# A nanobody against an ImmA/IrrE family metallo-endopeptidase

The starting design is a nanobody (VHH) that meets its target, an ImmA/IrrE family metallo-endopeptidase, with both its CDR loops and its framework. All structures and binding outcomes here are predictions, with no measured affinities behind them.

Target sequence: MAKDWVLKEANKLIDKYKFSTPYELIEELGINLQWFDLGTNIMGYNTENNRIPTIVLNTRMDDRAATSVAYHELGHYKCHKGINTNFFTRNSLKHMQMGYESEANLFMFKLLFKDKLNITDSNKYKMLDYYSLPHWMAVYFDKI

Starting nanobody: EVQLVESGGGLVQAGGSLRLSCVASGITISNNLMAWYRQPPGNERDWVATIIEGFTFYADSVKGRFTVSRDNAKNTLYLQMNSLEPEDTATYYCWDLHSQIWGQGTLVTVSS

The predicted pose of the binder on its target:
């Protein structure tokens, strides 16, 4: 299955909106943003309350991790409407993901690094460390 | 119109067991993220357990002793609490992420 459509969805947002954080984009899209202590395992979750889409982020995350998770959940919101398992856990970070999770990760990378012009073999792991992303995710740099 | 009503709290000796219930009305809880939180006397509310679809997650302090479950036919969330310790003394609340509604709480007191 070609992943070009995921990148096209992300590019539509980059082209249409000015944002430097996922929170600005969430506001522009009319998504309700909530912060709640979701415990130790769930980092982000999306749902719909009275037809209002809602992203919930775990208060236990630092700001940089929360940025990454927010873009990941936006990927589910934009690309995976109607799918019941729309949440990101610590296990999602330990292992290479397939299917819908891989698509949300690709979406996240496109938005997260939209303004980075010189991603190289020498700096890509430092960029991942900055956002608290595991090094196995470096494969997504080749796909954006 | 949407309500969550907890019950099953009470006084129990250390090592004992209790089963808390949270009955929902005005919503269907079958696939929602539902959770139990507790507020010890004089302290902040703290997370205990979460159930979403068929997945369950637990705080380290209760893992192995507490079990969260739900009965979709009865629209009820449960917390089975075994091997209770005095540190488990708190008001226990159920919470539904979808509606963002809290119950009124049920007091659990564990004496030594």
């Amino acid at each position: 299955m070609a992943k070009d459509w995921v990148l096209k969805e992300a590019n539509k947002l980059i082209d249409k909106y000015k944002f430097s954080t996922p929170y600005e984009l969430i506001e522009e899209l009319g998504i309700n943003l909530q912060w709640f202590d979701l415990g130790t395992n769930i980092m982000g979750y999306n749902t719909e309350n009275n037809r209002i889409p809602t992203i919930v982020l775990n208060t236990r995350m630092d700001d940089r991790a929360a940025t990454s998770v927010a873009y990941h959940e936006l990927g589910h919101y934009k690309c995976h409407k109607g799918i019941n398992t729309n949440f990101f856990t610590r296990n999602s970070l330990k292992h290479m993901q397939m299917g819908y999770e891989s698509e949300a990760n690709l979406f996240m990378f496109k938005l997260l690094f939209k303004d980075k012009l010189n991603i190289t073999d020498s700096n890509k792991y430092k960029m991942l460390d900055y956002y608290s992303l595991p090094h196995w995710m470096a494969v997504y740099f080749d796909k954006i | 119109e949407v309500q969550l009503v907890e019950s099953g709290g009470g006084l129990v000796q250390a090592g004992g067991s209790l089963r808390l219930s949270c009955v929902a009305s005005g919503i269907t809880i079958s696939n929602n993220l539902m959770a139990w939180y507790r507020q010890p006397p004089g302290n902040e509310r703290d997370w205990v357990a979460t159930i979403i679809e068929g997945f369950t997650f637990y705080a380290d302090s209760v893992k192995g002793r507490f079990t969260v479950s739900r009965d979709n036919a009865k629209n009820t969330l449960y917390l089975q609490m075994n091997s209770l310790e005095p540190e488990d003394t708190a008001t226990y609340y159920c919470w539904d992420l979808h509606s963002q509604i809290w119950g009124q709480g049920t007091l659990v007191t564990v004496s030594s």

Numbering is sequential along each chain, rather than by an antibody scheme. On the target's strands, F36 is covered by the binder's Y37, W95 and W102, Y45 by L33, I52 and L97, and V56 by L97. Binder H98 hydrogen-bonds to target T47 and, through its backbone, to N49. Among the target's loops, G39 and T40 meet binder W47, while F87 meets I52 and F55. Binder D46 lies near the like-charged target D37.

Each trial mutates the best design so far, the incumbent, and is judged against it.

## 1. F57T

Following F57T, the target is predicted to be bound far more weakly than by the incumbent. F57, in CDR2, rests against target N41, I42 and T89, whereas the threonine variant has no reliable placement. A short, polar side chain probably cannot span the surface that the ring covers. The starting design stays.

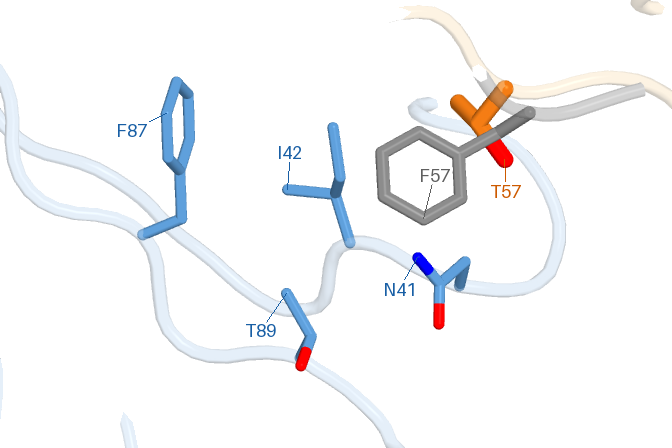
F57T near target N41, I42, F87 and T89, with the old side chain gray, the new one orange and target residues blue. These views use one predicted model apiece and draw its polar contacts as dashes; some don't hold up in repeat predictions, and the text doesn't count them.

## 2. F55H/F57M

Assuming the binder acquires F55H/F57M, the modelled complex is much less stable. These CDR2 phenylalanines contact target F87 and the N41, I42 and T89 patch, respectively, and without them the binding geometry is uncertain. Histidine is more polar and methionine lacks a flat face, but neither can be blamed separately. The pair is dropped.

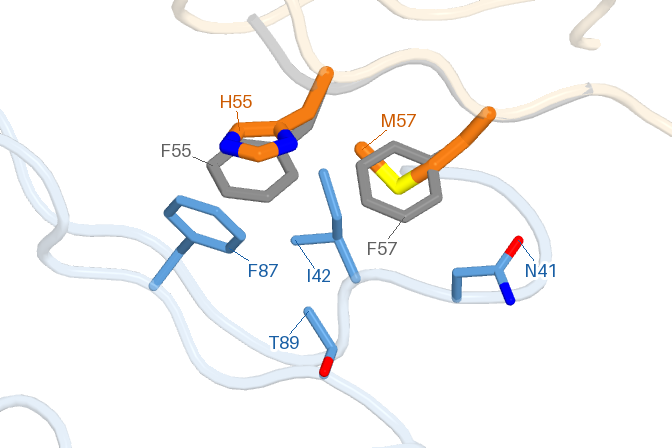
F55H/F57M, overlaid on the earlier pose, with target N41, I42, F87 and T89.

## 3. L33D/H98S

The predicted change in binding for L33D/H98S is a large decrease. L33, in CDR1, leans on target Y45, and H98, in CDR3, bonds to T47 and N49; the variant finds no convincing pose. Aspartate may be costly to bury beside an aromatic ring, and serine may be too short to replace histidine. Neither is kept.

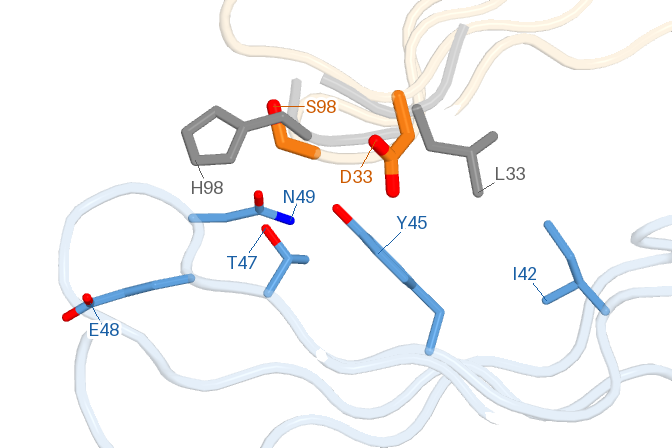
L33D/H98S, overlaid on the earlier pose, with target Y45, T47 and N49.

## 4. I52L/L97R

Introducing I52L/L97R is expected to lower binding sharply. I52, in CDR2, touches target Y45 and F87, while L97, in CDR3, touches Y45 and V56. No dependable arrangement replaces these contacts. A long, charged arginine on this largely nonpolar patch is a plausible cause, though the altered branching at 52 could contribute. The incumbent stands.

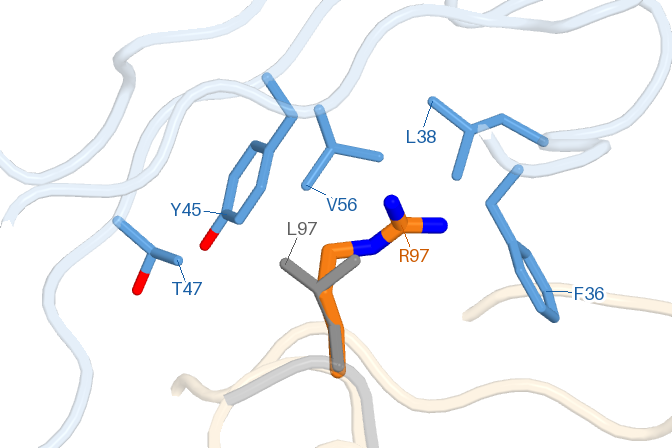
L97R, overlaid on the earlier pose, with target F36, L38, Y45 and V56.

## 5. L33F/L97Y

Evaluated computationally, L33F/L97Y hurts binding severely. Both leucines press on target Y45, and the binder cannot be placed with assurance once they become aromatic. Two bulky rings may crowd the tyrosine, although either alone might be responsible. Both leucines remain.

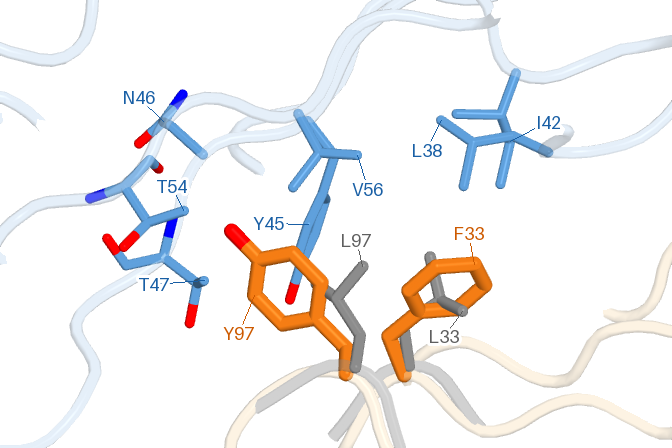
L33F/L97Y, overlaid on the earlier pose, with target L38, I42, Y45 and V56.

## 6. L97M

For the L97M variant, predicted affinity stays about level. Methionine preserves leucine's contacts with target Y45 and V56 and also reaches L38, but binder H98 loses its hydrogen bond to T47. The site appears to accept a flexible hydrophobic chain of similar size, with gain and loss perhaps cancelling. The mutation is not adopted.

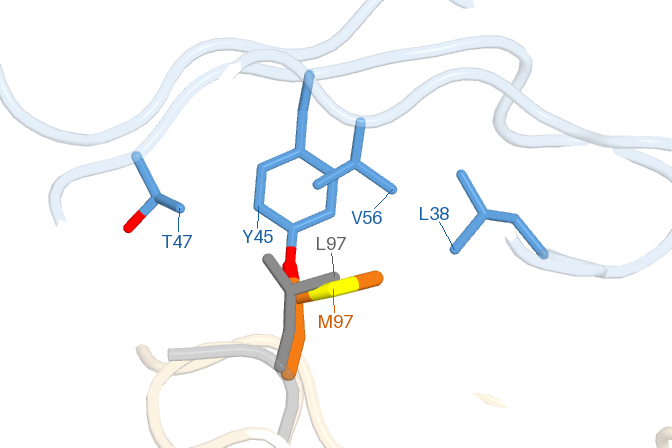
L97M with target L38, Y45, T47 and V56.

## 7. E53L/Q100Y

Following E53L/Q100Y, the target is expected to be bound about as well as before. In CDR2, E53 touches target N84, whereas leucine finds no lasting partner. In CDR3, Q100 only grazes target Q34, and tyrosine settles against it. Binder I52 meanwhile leaves Y45, and H98 loses its backbone bond to N49. The added packing may simply offset these losses, and the incumbent is unchanged.

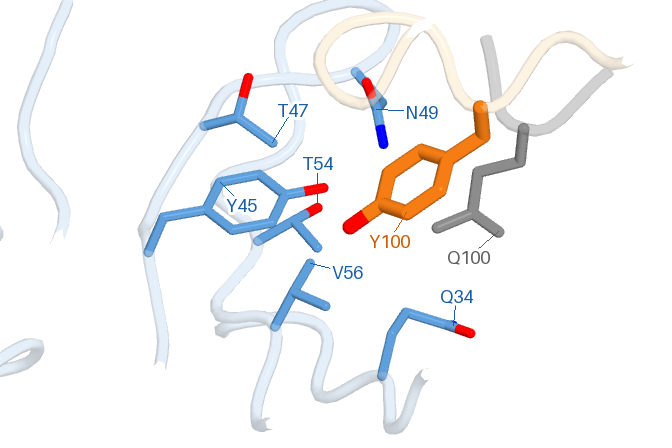
Q100Y with target Q34, Y45, T47 and N49.

## 8. F57W

Assuming the binder acquires F57W, the computed complex is roughly as stable as before. Tryptophan retains the contacts with target N41, I42 and T89 and extends to F87. Set beside F57T, this suggests that a broad ring suits the site, while further bulk earns little. F57 stays.

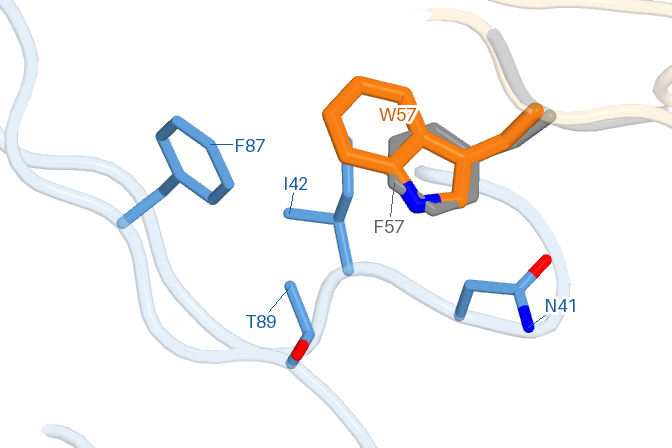
F57W with target N41, I42, F87 and T89.

## 9. L33Y/I52R

For L33Y/I52R, the predicted change in binding is a steep decrease. Both original residues lie against target Y45, with I52 also against F87, and the variant has no well-defined pose. Added bulk and charge between these aromatic residues may prevent a close approach, though the two effects are not separated. The pair is discarded.

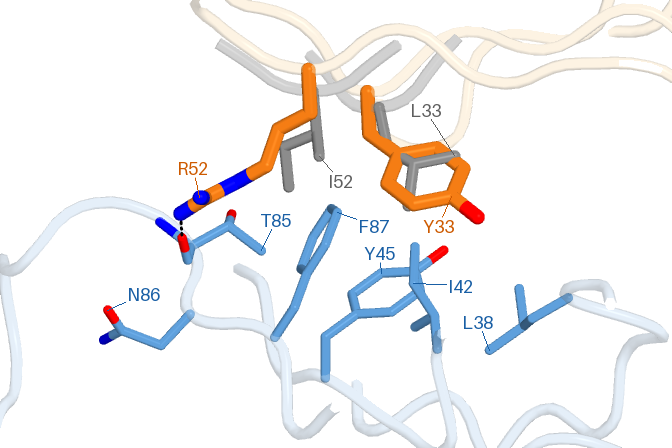
L33Y/I52R with target I42, Y45, N86 and F87.

## 10. I52T

Introducing I52T is predicted to raise binding. Isoleucine contacts target Y45 and F87, yet the smaller threonine makes no persistent contact, and the binder shifts. Its L33 moves from Y45 to I42 and F87, W95 gains L38, F55 leaves F87, and F57 leaves I42. The benefit seems indirect: trimming this side chain may let the whole face seat more favorably. I52T enters the incumbent.

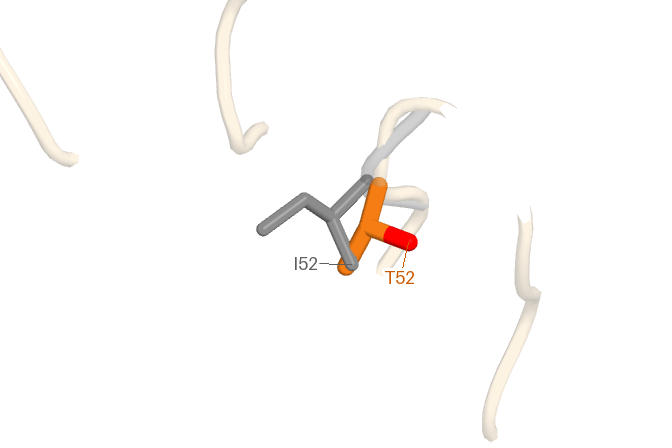
I52T, with the old binder overlaid on the new pose and no target residue near enough to draw.

## 11. L97I

When modelled, L97I neither helps nor hurts binding appreciably. In the shifted pose, L97 lies on target Y45 and bonds to it through its backbone. Isoleucine keeps the packing and adds V56, but loses that bond.

Elsewhere, binder L33 regains Y45, F57 regains I42, and H98 switches its backbone bond from T47 to N49. Q100 gives up hydrogen bonds that it has in the incumbent, to target Q34 and N49. As with methionine, a similarly sized hydrophobic residue seems to trade one set of contacts for another. L97 is retained.

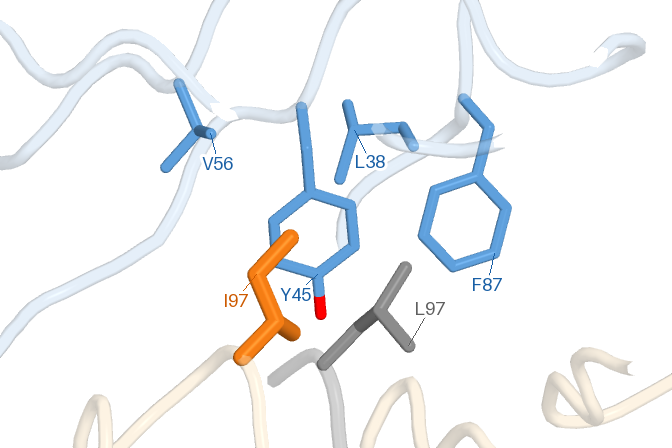
L97I with target L38, Y45, V56 and F87.

## 12. L33P

For the L33P variant, predicted affinity rises greatly. Leucine touches target I42 and F87, and proline only F87, so the contacts do not explain the gain. Proline restricts the backbone and may hold CDR1 in a suitable shape while offering a compact, nonpolar surface to the aromatic ring. L33P joins I52T in the incumbent.

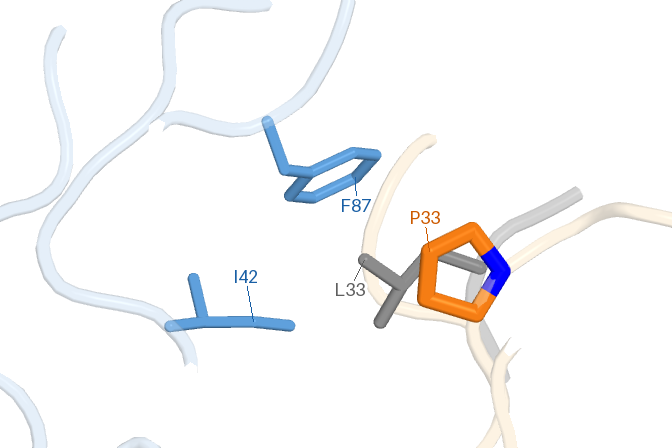
L33P with target I42 and F87.

## 13. F57Y/L97T

Following F57Y/L97T, the target is predicted to be bound much more poorly. F57 now rests on target N41, while L97 contacts Y45 and F87 and has its backbone bond to Y45. The variant's position is unresolved. Threonine may supply too little nonpolar surface, or tyrosine's hydroxyl may fit badly, so even a ring at 57 cannot be assumed safe. Neither is carried forward.

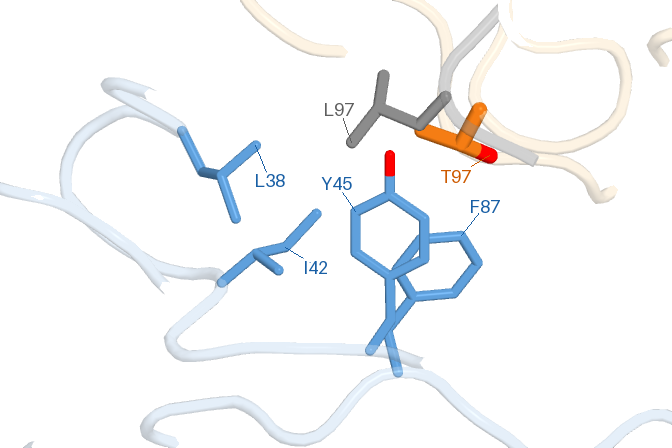
L97T, overlaid on the earlier pose, with target L38, I42, Y45 and F87.

## 14. F55Q/W95Y

Assuming the binder acquires F55Q/W95Y, the modelled complex is more stable. F55 has no steady partner in this pose, whereas glutamine hydrogen-bonds to N91 on a target helix. In CDR3, tyrosine keeps tryptophan's contact with target F36 but relinquishes L38. Exchanging an idle hydrophobic ring for a paired amide is a reasonable explanation, although the gain can be credited only to the pair. Both enter the incumbent.

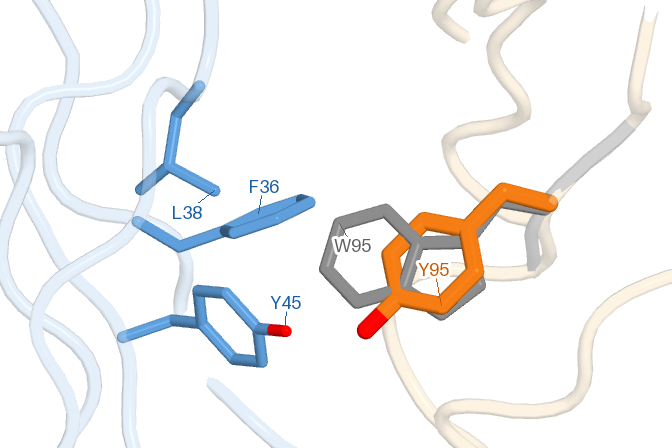
W95Y with target F36, L38 and Y45.

## 15. Q100N

The predicted change in binding for Q100N is a large decrease. Q100 now hydrogen-bonds to target Q34, Y45 and N49 and lies against T47; with asparagine, no credible pose emerges. The same amide, one methylene shorter, may fail to reach these partners. Earlier designs tolerate tyrosine here, or the loss of some of these bonds, so the dependence may be specific to the present interface. Q100 stays.

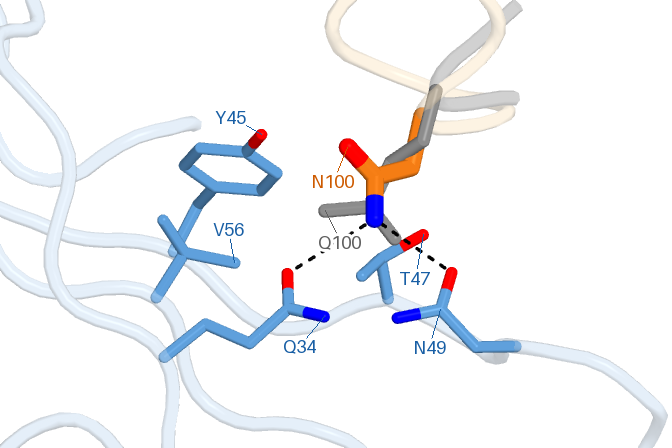
Q100N, overlaid on the earlier pose, with target Q34, Y45, T47 and N49.

## What the target favors

The best design overall carries L33P/I52T/F55Q/W95Y. It has a confidently modelled interface and is predicted to bind far better than the starting design.

Final nanobody: EVQLVESGGGLVQAGGSLRLSCVASGITISNNPMAWYRQPPGNERDWVATITEGQTFYADSVKGRFTVSRDNAKNTLYLQMNSLEPEDTATYYCYDLHSQIWGQGTLVTVSS

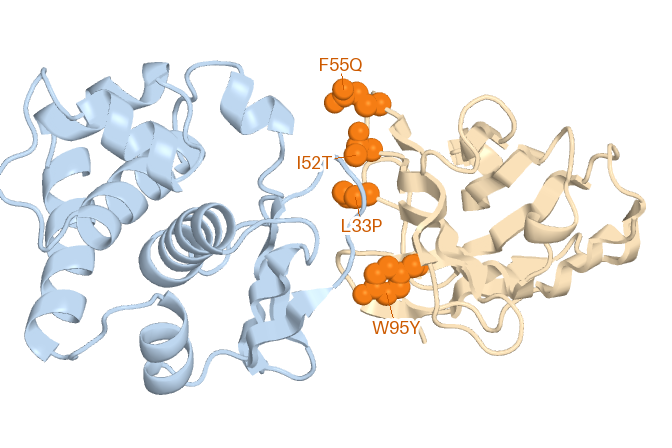
The final complex, with the target pale blue, the binder pale orange and side chains that differ from the start as orange spheres.

The predictions favor a binder that covers the target's aromatic residues with well-sized partners. Binder Y37, Y95 and W102 surround target F36, and W47 lies over G39, T40 and R60, although of these positions only 95 is varied. Position 97 suits a medium hydrophobic side chain against Y45, with leucine also meeting F87. Proline at 33, against F87, and a small threonine at 52 each improve predicted binding while making fewer contacts themselves. Position 57 accepts phenylalanine or, in the starting pose, tryptophan beside target N41.

Around this packing, the predictions favor polar groups that reach their partners: glutamine at 100 for target Q34, Y45 and N49, and probably glutamine at 55 for N91. Backbone hydrogen bonds from binder L97 to Y45 and H98 to T47, with Y37 bonding to the backbone of target D37, complete the fit.

The clearest changes to avoid are threonine at 57 and asparagine at 100. Charged or bulky residues at 33, 52 and 97, and threonine at 97, are also suspect, though that evidence comes only from paired mutations.